User: The target is a polyketide synthase subunit from Burkholderia gladioli, possibly a single domain: MMQTTLAAVQPDTEKALEIQNWMIAYLVKQSGIDYAEINLDKEFIDYGFDSAAALRMVGDLEDYLERKLSPSLPYEYPTVAQLSRALAVGR
The starting nanobody is: QVQLVESGGGLVQPGGSLRLSCAASGSISRILAIGWYRQAPGKQRELVAHIASLGGTDYADSVKGRFTISRDNAKNTVYLQMNSLKPEDTAVYYCNELGVVVRGGGGITLEPGESWGQGTQVTVSS

Here is the predicted structure of the unmutated complex.
Amino acid sequence: MMQTTLAAVQPDTEKALEIQNWMIAYLVKQSGIDYAEINLDKEFIDYGFDSAAALRMVGDLEDYLERKLSPSLPYEYPTVAQLSRALAVGR
Amino acid sequence: QVQLVESGGGLVQPGGSLRLSCAASGSISRILAIGWYRQAPGKQRELVAHIASLGGTDYADSVKGRFTISRDNAKNTVYLQMNSLKPEDTAVYYCNELGVVVRGGGGITLEPGESWGQGTQVTVSS
């Protein structure tokens, strides 16, 4: 079986993993939850995020990524997996 | 993985203190977490403490209140301040990255990197 060697080193994949790691650390710090309770496909609302928490996260992401972000992003991409990939490609 | 080098171990009397350093060859600001482990003779390596990129910390029950993990991103270094040392703290201490391993269904676990440094020996004299 041919593996994914053609996609082994993609800048967007590395960037998505970095953003994913940041978001995992953020959820642990802000929500006070154990790493074992984190799921990459779990929606932010299911972690107890309200509108203020979502806006705060967008602001903190802007600081980390050093670029402007739409405040609608956590609603368009409501999981760590979806949002980290969207951010990696420039959304 | 970033290369990590442990230092700061030594021989100390019970009740004494030591500060261990985990110096990285590159930036640690984007690493999810860095952990300190220890391995006593004949025992399995165990996680002692870890610190996440945004500052969250966690400790093994056996060291809570005595050990403090901290990070200095400007120096690319993670520290383990060890106070009130006991003979049972005698071990080789290692630091390593902690990375995400995705389980089925989207869950995660934190696992150490595959490579380990030489470690730094801590000996608490009985």
Where do they meet?

Model: On a helical face of the target and an adjoining loop. Numbering runs sequentially along each chain, without an antibody scheme. In the binder's CDR1, R30 forms a salt bridge with target E18, and L32 rests on target N21, I24 and A25. In CDR2, L54 covers target W22, A25 and Y26. CDR3 lays hydrophobic side chains on target I24, Y35, I38 and L40, while its backbone hydrogen-bonds to target N39 and L40. These structures and all binding effects, however plausible, are computed and not measured.

User: What does S53N do?

Model: The modelled interface improves, so this candidate becomes the template, the best design so far and the base for further swaps. Serine only brushes target A25, whereas the longer asparagine also reaches target N21 and W22. The contacts stay light but may fill this edge of the site better.

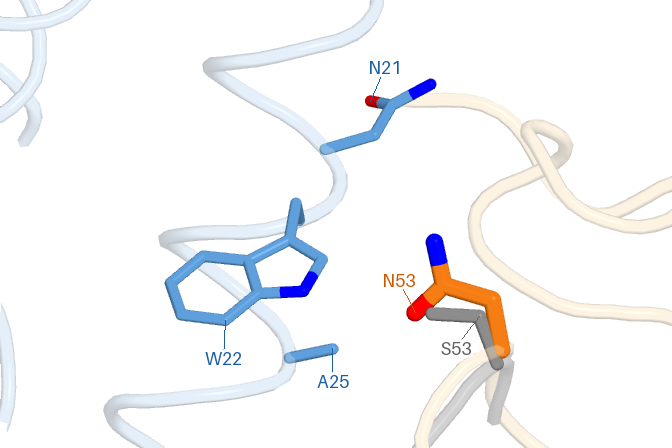
S53N beside target N21, W22 and A25, with the old side chain gray, the new one orange and target residues blue. Dashes in these pictures mark polar contacts in a single prediction; the text goes by what most predictions agree on, which may be fewer bonds.

User: And V100S with G107A?

Model: Predicted affinity decreases, and the template stays. Before and after, binder position 100 grazes target Q20, N21 and I24, and position 107 grazes target I38 and N39, so the contacts offer no explanation. Losing valine's hydrophobic surface or glycine's flexibility could be responsible.

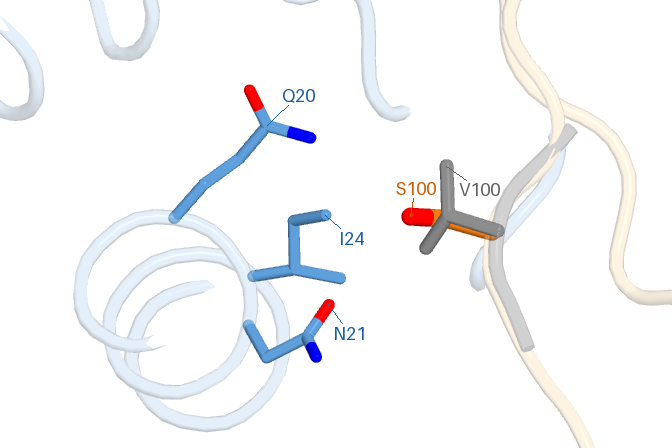
V100S with target Q20, N21 and I24.

User: What about H50V?

Model: The modelled interface deteriorates sharply, and the swap is dropped. Binder H50 has only marginal contact with target Y35, yet with valine the nanobody cannot be placed reliably. Histidine may help shape the binder's own surface, since so faint a contact hardly explains the loss.

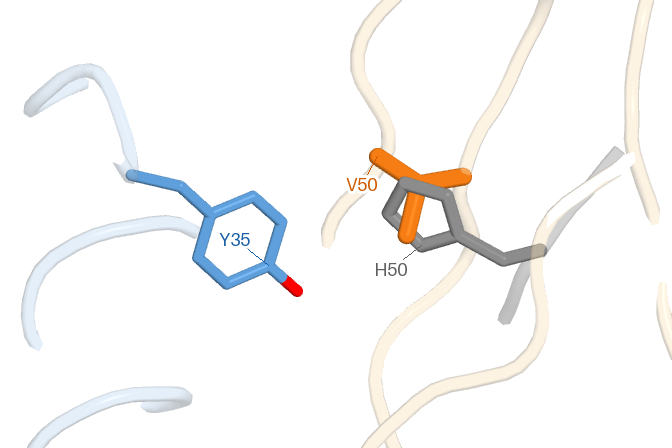
H50V next to target Y35.

User: How do V102F and L110I fare together?

Model: Predicted affinity decreases greatly, so neither is kept. In the template, V102 sits against target L40 and L110 against target Y35; the candidate has no dependable pose. Both swaps preserve hydrophobicity, which suggests that size or branching matters at one or both positions.

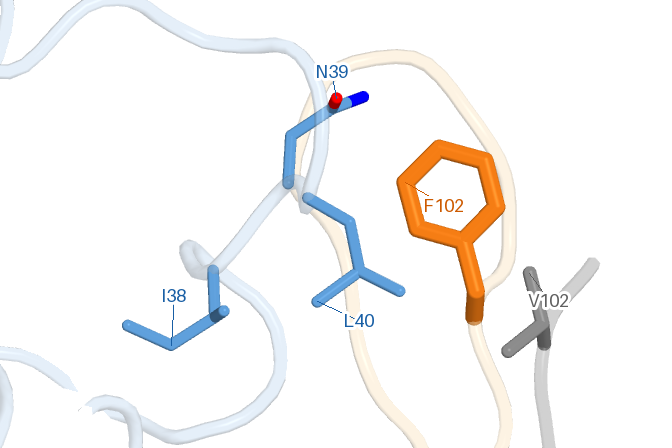
V102F overlaid on the earlier pose, with target I38, N39 and L40.

User: What comes of I31V plus D58K?

Model: Predicted affinity increases, and both swaps join S53N in the template. Neither original residue touches the target consistently. Now V31 brushes target N21, and K58 forms a salt bridge with target D34. Turning a negative charge positive near an acidic residue is a plausible cause, though the two effects are not separated.

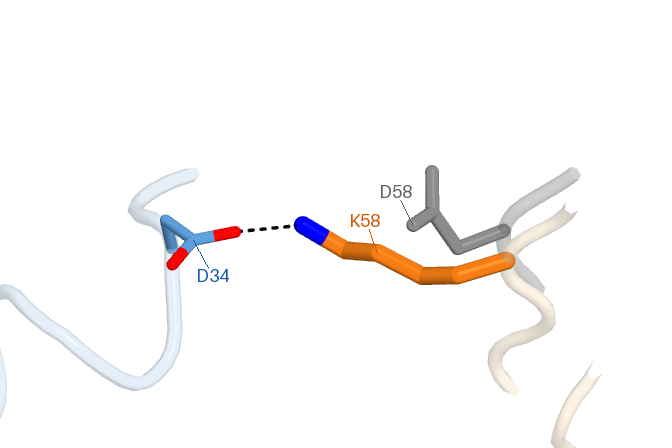
D58K and target D34.

User: Suppose the swaps are L32F and G106E.

Model: The modelled interface deteriorates badly, leaving the template as it is. Binder L32 nestles among target N21, I24, A25 and Y35, and G106 hydrogen-bonds backbone to backbone with target L40. No trustworthy pose emerges for the candidate. Phenylalanine may crowd the helix, or glutamate may resist a loop shape that glycine allows.

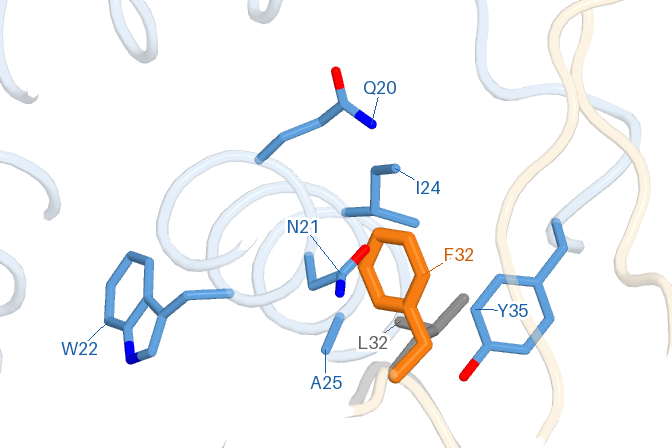
L32F overlaid on the earlier pose, near target N21, I24, A25 and Y35.

User: And N53Q with G106N?

Model: There is a large decrease in predicted affinity, and both are discarded. Q53 turns a light touch into packing on target W22. N106 keeps the backbone bond to target L40 and adds packing and a hydrogen bond with target D41. Elsewhere, binder R30 gains contact with target Y64 but loses its backbone bond to target N21, and binder L32 stops packing against target I24 and A25. The disturbance to CDR1 may outweigh the new contacts.

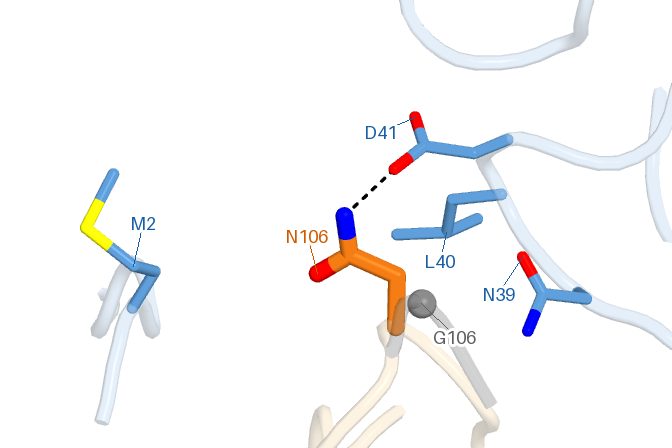
G106N with target N39, L40 and D41.

User: What happens with G56V and L98I?

Model: The modelled interface improves, and the template takes both. Where glycine has no lasting contact, V56 leans on target K29, whose long hydrocarbon stem can suit a nonpolar neighbour. Binder L54 recovers the backbone hydrogen bond to target K29 seen at the start, although binder L32 loses its packing on target A25. Position 98 has no steady target contact either way, but an internal contribution remains possible.

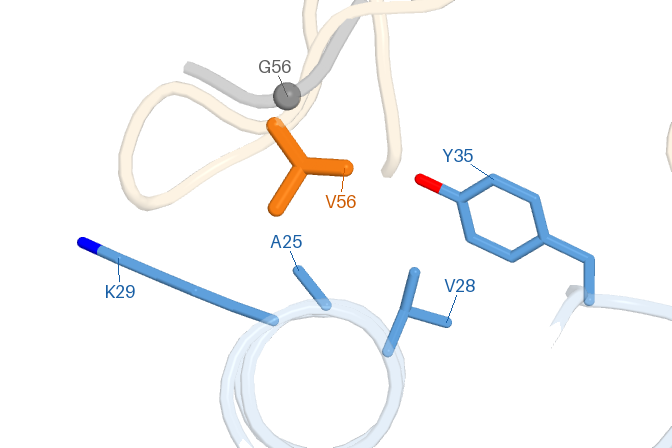
G56V among target A25, V28, K29 and Y35.

User: How about G107H and L110F?

Model: Predicted affinity decreases, so the template stands. H107 replaces glycine's faint contacts with a hydrogen bond to target N39, F110 reaches target I24 as well as Y35, and binder G106 gains a backbone bond to target D41. However, binder V100 and I108 lose their packing on target I24, as does binder V102 on target L40. The larger ring may be displacing its neighbours.

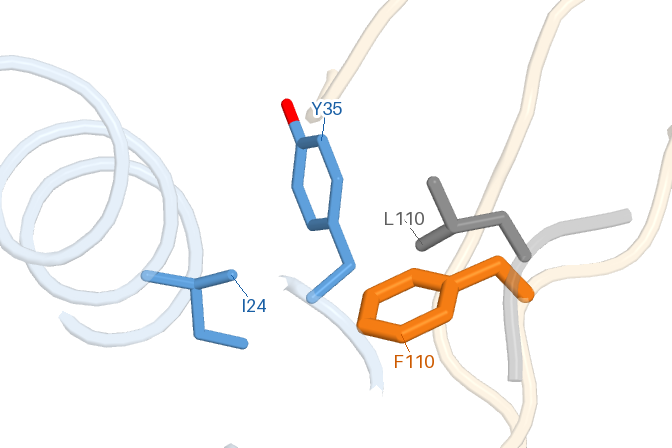
L110F beside target I24 and Y35.

User: What do V56W and I108L give?

Model: A steep decrease in predicted affinity, and neither carries forward. The template has V56 on target K29 and I108 against target I24, I38 and L40, but the candidate's placement is uncertain. Tryptophan could be too bulky, or leucine's different branching could fit that hydrophobic patch poorly.

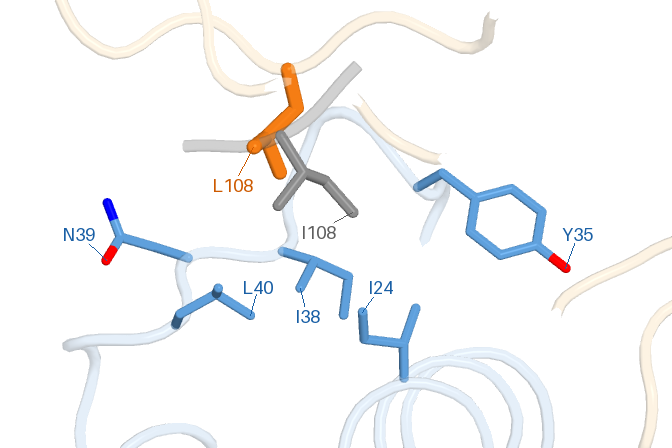
I108L overlaid on the earlier pose, near target I24, Y35, I38 and L40.

User: And A52G together with L54R?

Model: The modelled interface deteriorates severely, and the template is unchanged. Binder A52 only skims target A25 and Y35, while L54 packs against target W22, A25 and Y26. The candidate lacks a reliable pose. Arginine would bring a charge to a largely nonpolar patch, and glycine might also loosen CDR2.

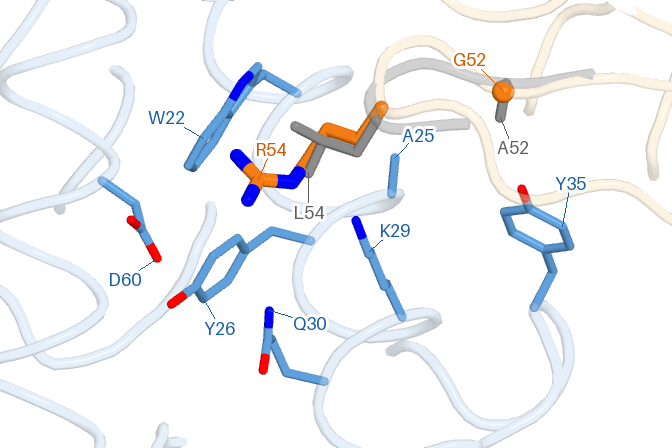
L54R and A52G overlaid on the earlier pose, near target W22, A25, Y26, K29 and Y35.

User: What does I108T do alone?

Model: Predicted affinity decreases sharply, so isoleucine stays. Threonine still meets target L40 and hydrogen-bonds to the backbone of target Y35 and I38, but gives up packing on target I24 and I38. Binder L32 and H50 gain packing on target A25 and Y35 respectively, while binder L54 loses its bond to target K29. The polar bonds apparently cannot replace isoleucine's hydrophobic fit.

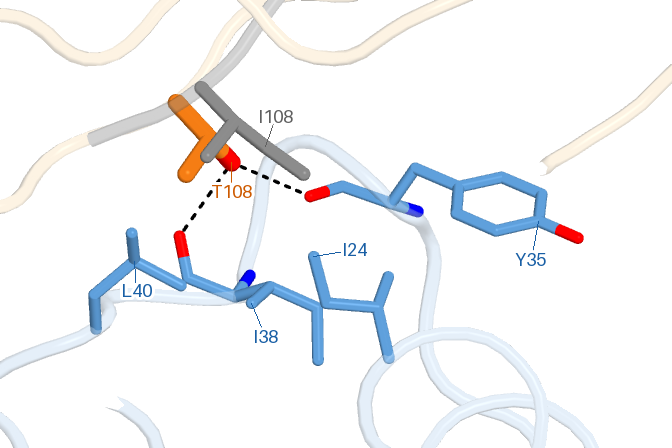
I108T with target I24, Y35, I38 and L40.

User: And R30T?

Model: Predicted affinity is essentially unchanged, and the template retains R30. Threonine keeps both the packing on target E18 and the backbone hydrogen bond to target N21, so neither seems to need arginine. Elsewhere, binder L32 regains target A25 and binder L54 loses its bond to target K29.

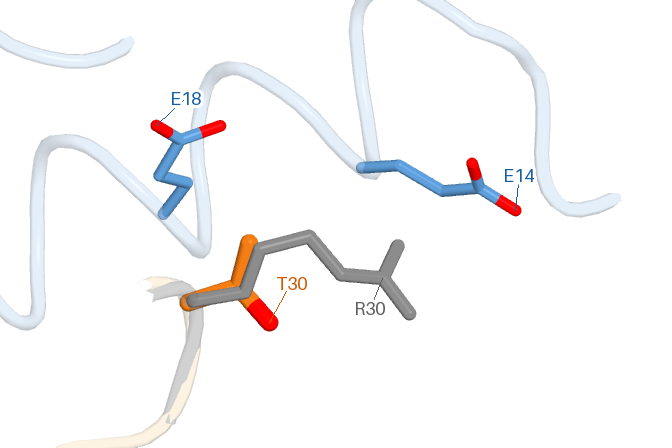
R30T near target E14 and E18.

User: What follows from L32Y and V56Y?

Model: The modelled interface deteriorates greatly, and both are left out. Y32 packs on target I24 and A25, where leucine meets target N21, I24 and Y35. Y56 keeps target K29 and adds target V28. The contacts alone do not explain so large a drop, though either ring may be too big.

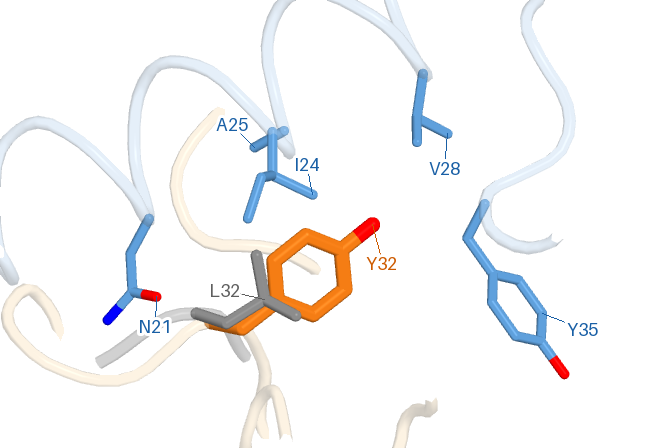
L32Y among target N21, I24, A25, V28 and Y35.

User: How does a candidate with V56I and I98G do?

Model: Its predicted affinity decreases steeply, so the template holds. I56 extends valine's contact with target K29 to target V28, and position 98 still has no steady target contact. Yet binder R30 and L54 lose their backbone bonds to target N21 and K29. Glycine may remove internal support for the loops, although I56 cannot be cleared of blame.

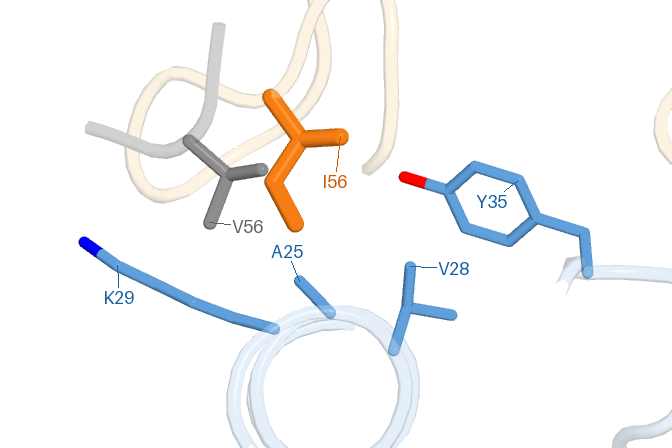
V56I with target A25, V28, K29 and Y35.

User: What about L32I plus K58T?

Model: The modelled interface deteriorates heavily, and neither is adopted. The template's L32 lies against target N21, I24 and Y35, and its K58 pairs with target D34; the candidate cannot be positioned with confidence. Threonine cannot form that salt bridge, and isoleucine branches nearer the backbone than leucine, so either could contribute.

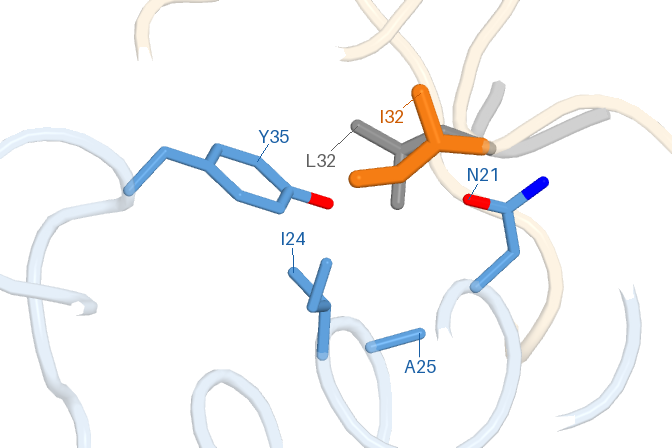
L32I beside target N21, I24, A25 and Y35.

User: And K58A with G107T?

Model: Predicted affinity decreases by a wide margin, and the template remains. No convincing pose is found. Alanine removes the charge that pairs with target D34, while threonine may stiffen the loop where binder G107 skirts target I38 and N39.

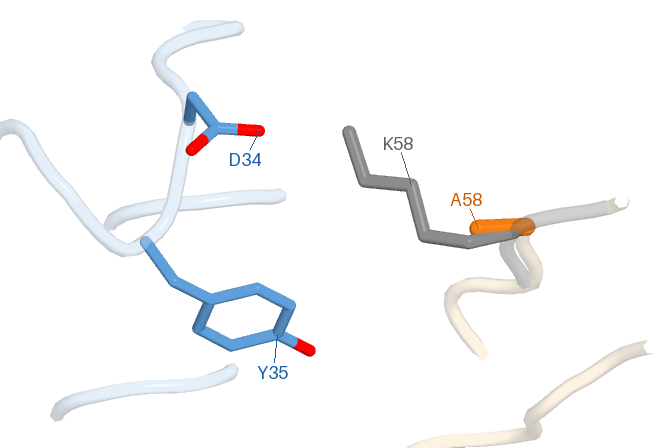
K58A overlaid on the earlier pose, with target D34 and Y35.

User: Which design is best overall?

Model: The template carrying I31V, S53N, G56V, D58K and L98I: QVQLVESGGGLVQPGGSLRLSCAASGSISRVLAIGWYRQAPGKQRELVAHIANLGVTKYADSVKGRFTISRDNAKNTVYLQMNSLKPEDTAVYYCNEIGVVVRGGGGITLEPGESWGQGTQVTVSS
Its predicted affinity is far above the starting design's, and its interface is modelled with confidence.

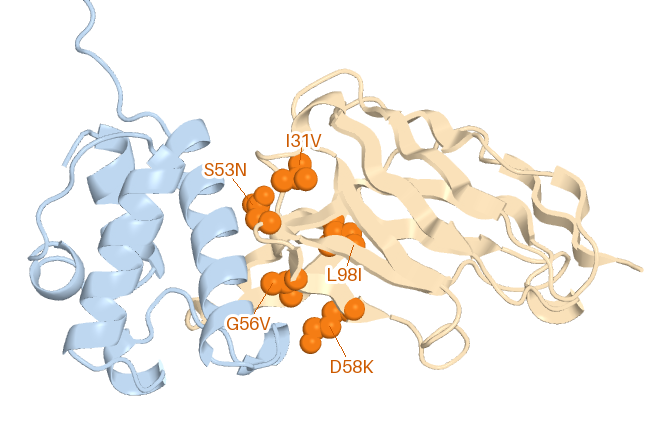
The final complex, with the target pale blue, the binder pale orange and side chains that differ from the start as orange spheres.

User: What does this target want from a binder?

Model: The predictions favor closely fitting aliphatic side chains: L32 on target N21, I24 and Y35, L54 on target W22, A25 and Y26, and I108 on target I24, I38 and L40. Binder V100, V102 and L110 complete that surface. Around it, they favor asparagine at binder position 53, a compact valine at 56 against target K29, and a positive charge at 58 facing target D34. They also favor keeping binder glycines 105 to 107, where the backbone bonds to target N39 and L40, along with H50 and a hydrophobic residue at 98. Binder position 30 tolerates threonine.

They disfavor aromatic residues at binder positions 32, 56, 102 and 110, altered branching at 32, 108 and 110, and polar replacements at 54, 100 and 108. Most of that evidence comes from paired swaps; among the losses, only H50V and I108T are isolated. New hydrogen bonds repeatedly fail to raise predicted affinity when hydrophobic packing is lost alongside them.